Q: The target is a Mycobacterium protein with a TetR-type helix-turn-helix domain: MTAHQDTAFGGRFKVFTSRAAQVADDAPRGDRILDAARRCYVTIGWDKTTMEDVGRIAGMSRATLYKHFPTSEGLHKAVRAQAVDMMRRDFEDALADGKNLADSLGNVAAALTVWCSTMRSVDNPNALYFRIHAEESAVIIDVLEEVLAPRMAQARKAGEVSKGRDIGRAVEWVARCIAGFALLPTGRDAENDYPFVAREFISEFVVPPL
The starting binder is a 69-residue miniprotein: MSVEELVELLREAIEELEPEARDEYLEKVDNTDFKTPPDVYKLIKDLVRDYPAAFFDVFKVAYLVIKSY

Structure prediction before any mutation:
Amino acid sequence: MTAHQDTAFGGRFKVFTSRAAQVADDAPRGDRILDAARRCYVTIGWDKTTMEDVGRIAGMSRATLYKHFPTSEGLHKAVRAQAVDMMRRDFEDALADGKNLADSLGNVAAALTVWCSTMRSVDNPNALYFRIHAEESAVIIDVLEEVLAPRMAQARKAGEVSKGRDIGRAVEWVARCIAGFALLPTGRDAENDYPFVAREFISEFVVPPL
Amino acid sequence: MSVEELVELLREAIEELEPEARDEYLEKVDNTDFKTPPDVYKLIKDLVRDYPAAFFDVFKVAYLVIKSY
Repeated sequence: MTAHQDTAFGGRFKVFTSRAAQVADDAPRGDRILDAARRCYVTIGWDKTTMEDVGRIAGMSRATLYKHFPTSEGLHKAVRAQAVDMMRRDFEDALADGKNLADSLGNVAAALTVWCSTMRSVDNPNALYFRIHAEESAVIIDVLEEVLAPRMAQARKAGEVSKGRDIGRAVEWVARCIAGFALLPTGRDAENDYPFVAREFISEFVVPPL
Repeated sequence: MSVEELVELLREAIEELEPEARDEYLEKVDNTDFKTPPDVYKLIKDLVRDYPAAFFDVFKVAYLVIKSY
């Protein structure tokens, strides 16, 4: 585990500050199964991963896997839920890292950009991008709004946002702006191999109306 | 953060990878002339392209590069 000193989404399960950690060998079997499945999904793809594959990586029989996860769909759902939790924690950490509202939101945009951009560049169409791609914008928006709401309330109390600002509307505005840059990259972003970072856009256009 | 600091963070993250990925990408880190933070991010993209599970080990470094711009 290293702690020091830098898209789609399902199948990524390491938290921002502890992402280097492997699940320990003495962890509950359910957690080891989830870790093995996540590794299979990002490497082979959800649609191509078999319970035999997961068992081989986890060091367990198919019978043991089915005891903990009676269906492959249930396993996939649990792995997806972990990915959502990892993303939420990454956004929470990014918000906490900021010096003010604009900086915090820029950090969240950077975190989401890494999630999205890395997935777009992966030559495995079944990795994180692609089992939940049709649903990913709704999931991402839901996570963003959930994470941003308390920070936006704090910002209004601190005078960083108009005292009369409707928090729900502000959160919707910000979440859609951030998601737009991460989910809808321009052709320049794809050709450049460097993801668009919306930080200047946020400070100049997204925050000032608030 | 300096490019040098980002490279050291990347090296530390690569040390945690499975041997095949670790050995290949430690060599690449040693043979890359990193001039700017985007150079670090480019190598991270190559690593994740070649070894998708590595994303979970290098996310923090990628984030630190991107948030700086």
How does it sit?

A: All structures and binding outcomes here are computed, not measured. The binder leans mainly on its fourth helix, laying Phe55, Phe56, Phe59 and Tyr63 along a surface that includes the target's Val42, Met86, Ala111, Val114 and Trp115. Binder Tyr63 and Lys67 make polar contacts with target Asp97, and the third helix reaches target Ser117 and Thr118. Each trial is compared with the best design so far, the reference.

Q: What do F56V and K60H do in the first trial?

A: Computed binding goes down sharply, with no reliable placement of the binder. In the reference, Phe56 rests on target Arg38, Val42 and Met86, and Lys60 on target Phe16. Valine may be too short to replace the ring, but either mutation could be responsible.

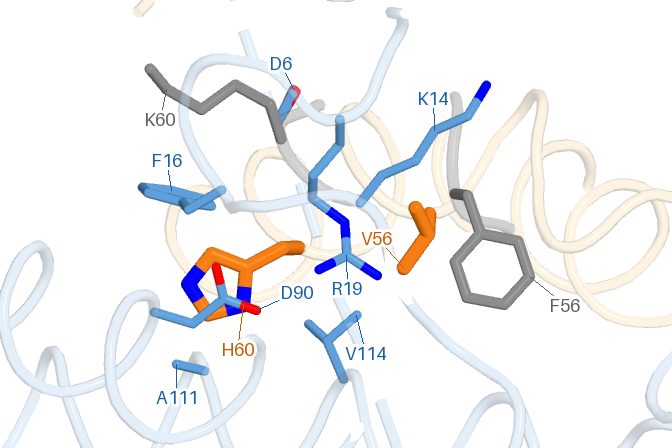
F56V and K60H overlaid on the reference pose near target Phe16, Arg19 and Asp90, with old side chains gray, new ones orange and target residues blue. In every panel, a dashed line is a polar contact in that particular model; the text counts only contacts that most of the models share.

Q: And K67H with Y69I?

A: They are predicted to destabilize the complex severely, leaving its arrangement uncertain. Tyr69 has no steady contact, whereas Lys67 forms a salt bridge with target Asp97, which a shorter, mostly neutral histidine would probably lose.

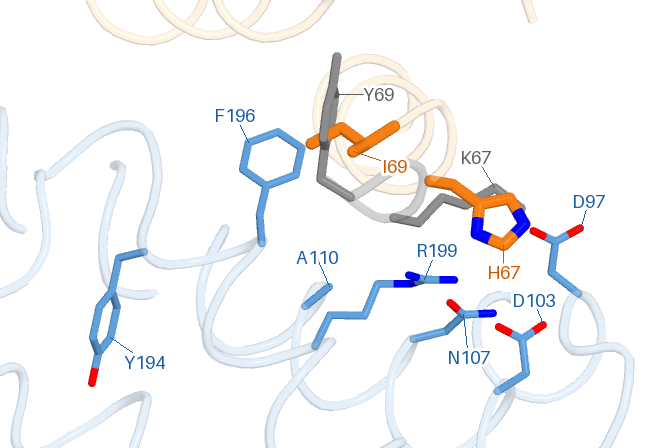
K67H and Y69I with target Asp97, Asn107, Tyr194 and Phe196.

Q: What about V61K and Y63W?

A: Computed binding drops steeply, and no dependable pose emerges. Val61 makes no lasting contact, but Tyr63 lies against target Ala94, Asn107, Ala110 and Ala111 and hydrogen-bonds to Asp97. Tryptophan is bulkier and lacks the hydroxyl, a possible cause.

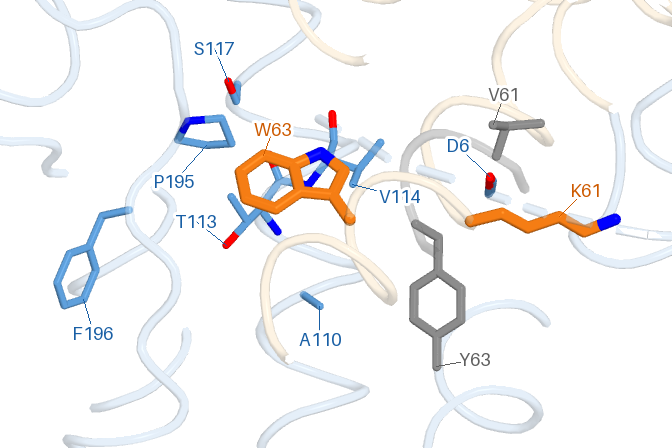
Y63W and V61K overlaid on the reference pose near target Ala110, Thr113 and Val114.

Q: V65R alone?

A: It is predicted to diminish binding greatly, again without a trustworthy pose. Val65 has no steady target contact, so the contacts don't explain this.

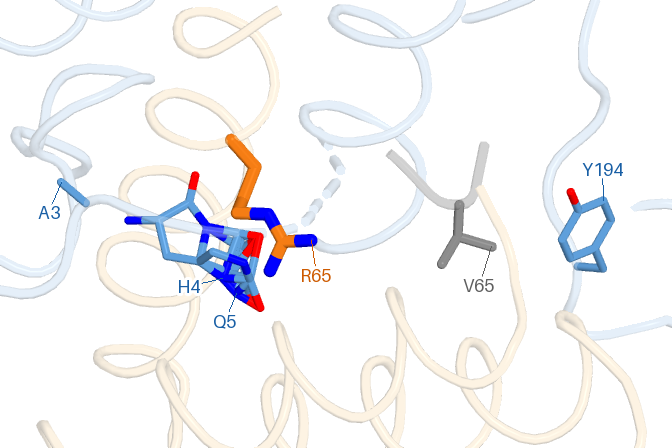
V65R overlaid on the reference pose near target His4, Gln5 and Tyr194.

Q: Next, K45L with F59M?

A: Computed binding stays about level, so neither is kept. Position 45, on the third helix, only grazes the target either way. Phe59 touches target Arg19, Asp90, Ala111, Val114 and Trp115, while methionine retains just Trp115. New contacts from binder Val65 and Ile66 to target Phe196 may compensate as the binder shifts.

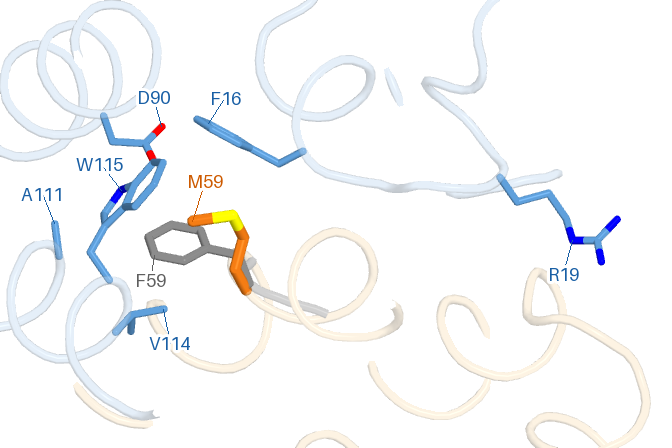
F59M with target Asp90, Ala111, Val114 and Trp115.

Q: What does Y69H do at the binder's tail?

A: Computed binding goes up, and this becomes the reference. Neither side chain touches the target steadily. Binder Phe55 gains contact with target Val114, so the effect may be indirect.

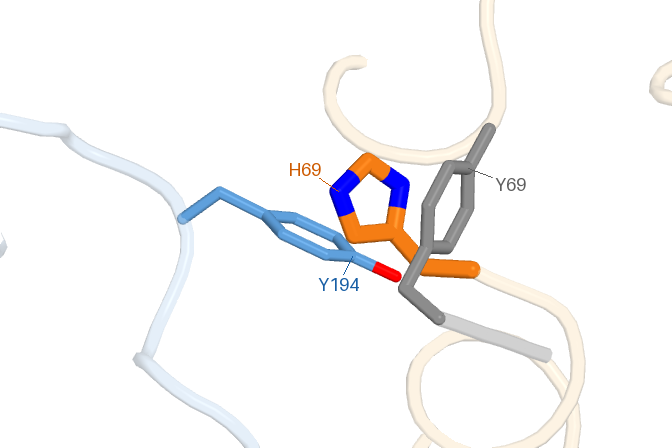
Y69H with target Tyr194.

Q: How about E5N with F59M?

A: The pair is predicted to stabilize the complex, and both carry forward. Position 5, on the first helix, stays off the interface. Met59 keeps target Val114 and Trp115, trading Asp90 and Ala111 for Phe16. The binder resettles, with Tyr41 hydrogen-bonding to target Thr118 and the Lys45 backbone to target Ser121. This trial cannot apportion the credit.

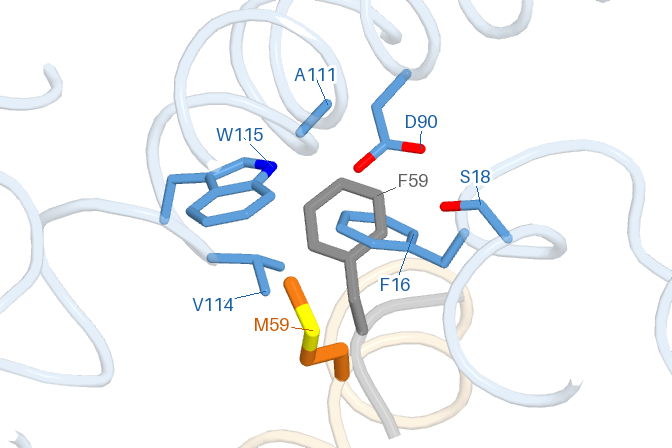
F59M with target Phe16, Val114 and Trp115.

Q: P52R and I66L?

A: Computed binding falls heavily, and the binder finds no convincing position. Pro52 sits against target Val42, Thr43 and Val122, and Ile66 against target Ala110, Thr113, Pro195 and Phe196. A long charged arginine or a differently branched leucine could disturb these largely nonpolar patches.

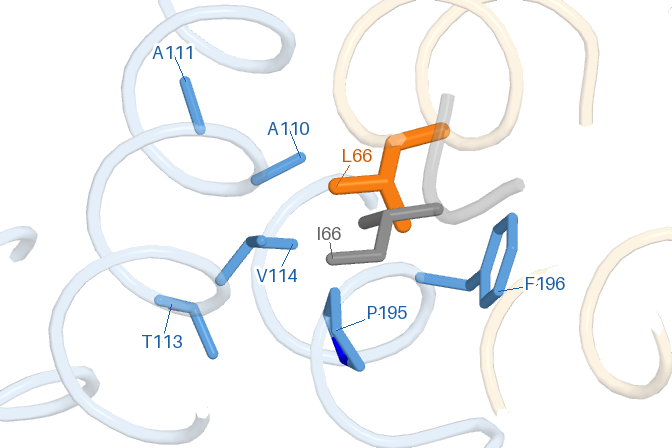
I66L with target Ala110, Thr113, Pro195 and Phe196.

Q: E16L, on the first helix?

A: Predicted binding is essentially unchanged, and the reference stands. Glu16 has no steady partner and leucine only brushes target Thr17, suggesting a peripheral position.

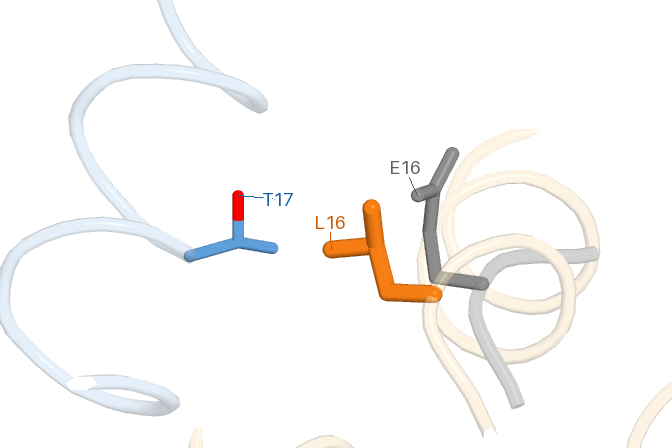
E16L with target Thr17.

Q: What happens with F56M?

A: It is predicted to destabilize the complex greatly. Phe56 lies on target Arg38 and Val42, whereas methionine reaches only Met86. The binder moves, losing its hydrogen bonds to target Thr118 and Ser121. Hydrophobicity alone seems insufficient here, and the broad ring probably matters.

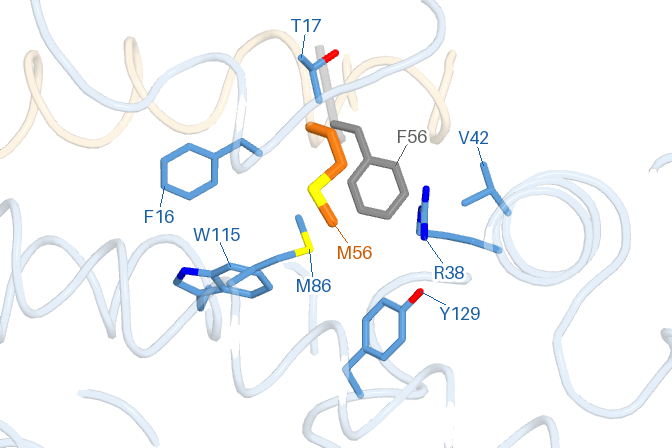
F56M with target Arg38, Val42 and Met86.

Q: And K67Q?

A: Computed binding goes far down. Glutamine still touches target Asn107 but, being uncharged, loses the salt bridge to Asp97. The binder shifts, and its Tyr63 leaves target Ala94. Together with the earlier histidine, this suggests that position 67 needs its positive charge.

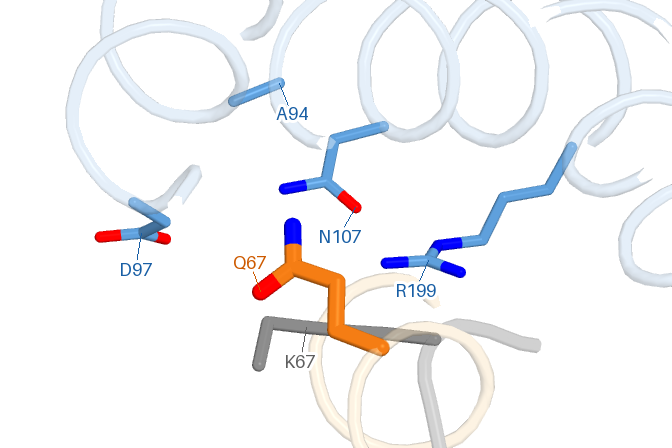
K67Q with target Ala94, Asp97 and Asn107.

Q: What about Y25W with M59R?

A: They are predicted to boost binding greatly, giving a new reference. Position 25, on the second helix, has no steady target contact before or after. Arg59 gives up target Phe16 and Val114, keeps Trp115 and forms a salt bridge with Asp90, plausibly suiting a spot that is both nonpolar and acidic. The shifted binder also sets Pro38 and Tyr41 against target Tyr194 and pairs Lys45 with target Asp193. Neither mutation is tested alone.

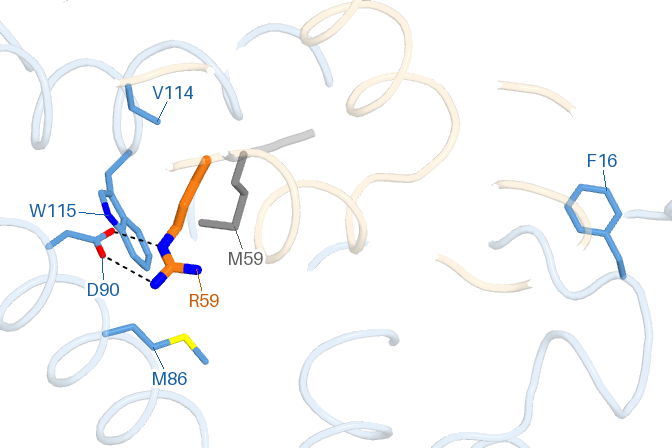
M59R with target Asp90, Val114 and Trp115.

Q: A62Y and H69L?

A: Computed binding goes down. Tyr62 keeps alanine's contact with target Val114 and adds a hydrogen bond to Ser117. His69 by now touches target Tyr194 and Phe196, but leucine keeps only Phe196. Binder Tyr41 and Val65 also lose hydrogen bonds as the pose changes, which may outweigh the new one.

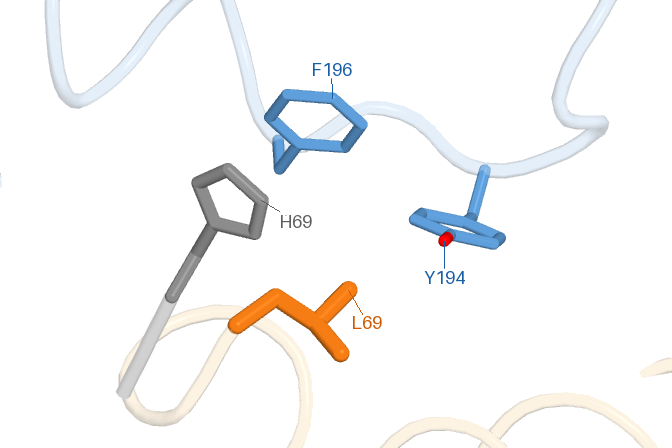
H69L with target Tyr194 and Phe196.

Q: F55D together with F56S?

A: The predicted complex is far less stable. Phe55 covers target Val114, Trp115, Thr118 and Met119, and Phe56 covers target Arg38, Val42, Met86 and Tyr129. Neither small polar replacement holds any steady contact, so the loss likely reflects missing hydrophobic packing.

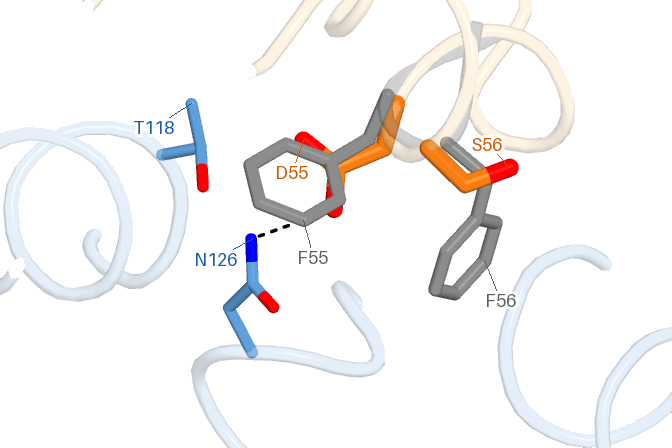
F56S and F55D near target Thr118 and Asn126, with the old binder overlaid on the new pose.

Q: F56H with Y63L?

A: These are predicted to diminish binding sharply. His56 hydrogen-bonds to target Arg38 and keeps Met86, but loses Val42 and Tyr129. Leu63 settles against target Asp90, Ala111 and Val114, with no hydroxyl to bond to Asp97. Either mutation could account for the drop.

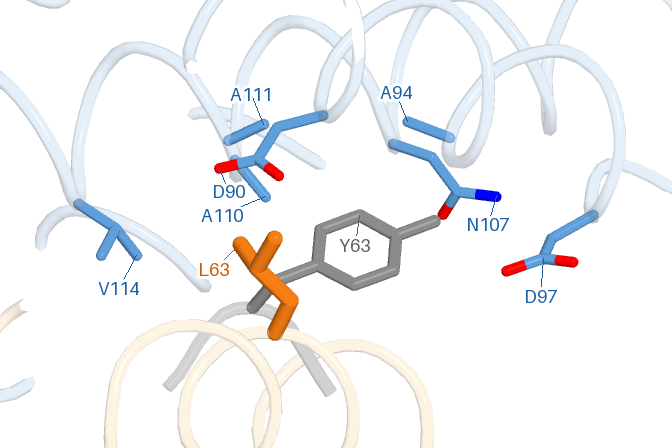
Y63L with target Asp90, Asp97, Ala111 and Val114.

Q: What if N5E restores the original glutamate?

A: Computed binding hardly moves, so Asn5 stays. Neither residue contacts the target steadily, which hints that F59M drove the earlier paired gain, although the surrounding design now differs.

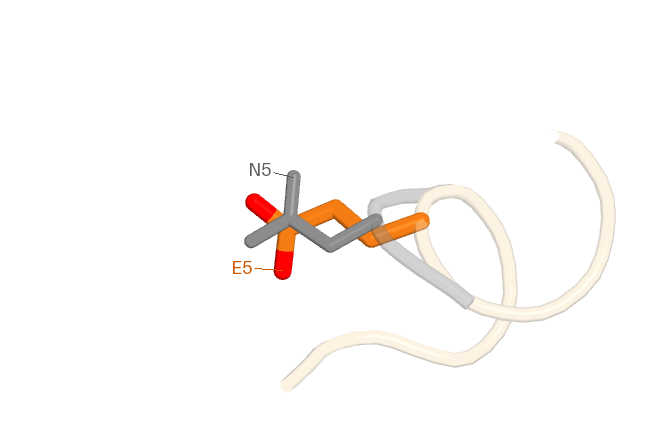
N5E, with no target residue close enough to draw.

Q: And K45I?

A: Predicted binding holds roughly steady, and Lys45 remains. Isoleucine exchanges the salt bridge with target Asp193 for contact with Thr118, while binder Pro38 moves from target Tyr194 to Phe196. Like the earlier leucine, this suggests the charge here is dispensable.

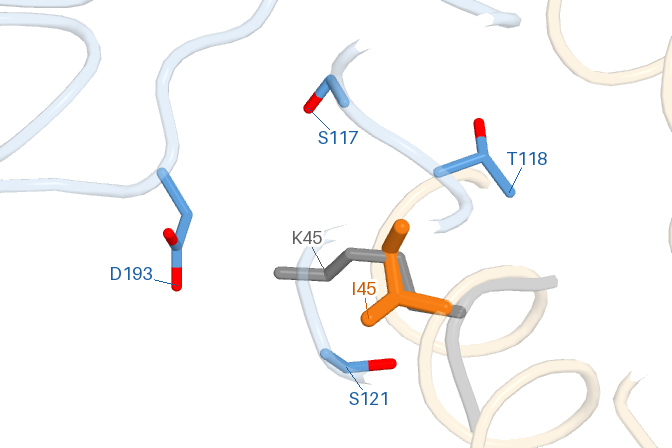
K45I with target Thr118 and Asp193.

Q: R59Y with Y63A?

A: Computed binding declines steeply. Tyr59 touches target Met86, Asp90 and Trp115 but cannot form a salt bridge. Ala63 merely skims target Val114, giving up the tyrosine's packing and its bond to Asp97. Both losses may contribute.

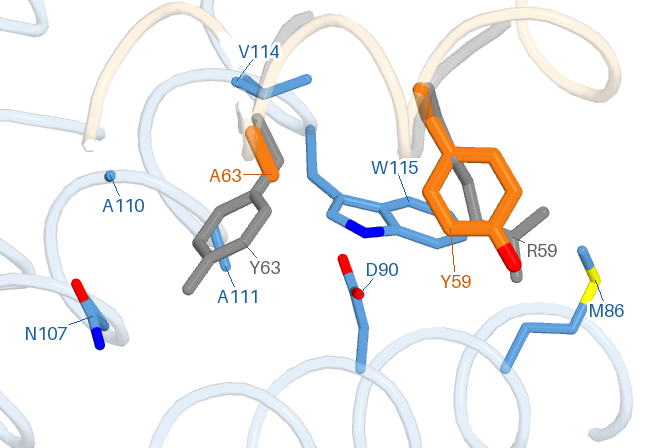
R59Y and Y63A with target Asp90, Asn107, Ala111 and Trp115.

Q: Which design is best overall?

A: The one from the Y25W and M59R trial: MSVENLVELLREAIEELEPEARDEWLEKVDNTDFKTPPDVYKLIKDLVRDYPAAFFDVRKVAYLVIKSH
Relative to the start it carries E5N, Y25W, F59R and Y69H. Its computed binding is far better, and its interface is confidently predicted.

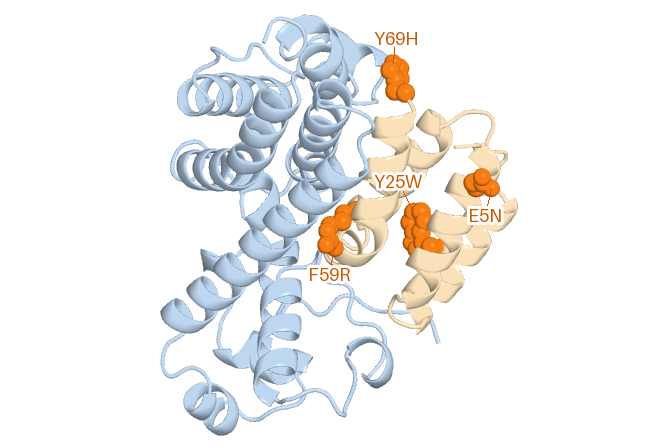
The final complex, with the target pale blue, the binder pale orange and side chains that differ from the start as orange spheres.

Q: So what does this target want from a binder?

A: The predictions favor a helix with aromatic packing flanked by positive charges. Binder Phe55 lies over target Val114 and Trp115, and Phe56 over target Val42 and Met86. Position 63 appears to want tyrosine, resting on target Ala110 and Ala111 and bonding to Asp97, though it is only ever changed alongside other mutations. The target's Asp90, Asp93 and Asp97 pair with binder Arg59, Lys60 and Lys67. Single mutations make the clearest case for Phe56 and Lys67.

At the edge, the predictions prefer histidine to tyrosine at binder position 69, near target Tyr194 and Phe196, while positions 5, 16 and 45 tolerate the changes tried. They argue against replacing the aromatics at 55, 56 and 63, neutralizing 67 or putting arginine at 65, and a new hydrogen bond is no assurance of better computed binding when existing contacts are lost.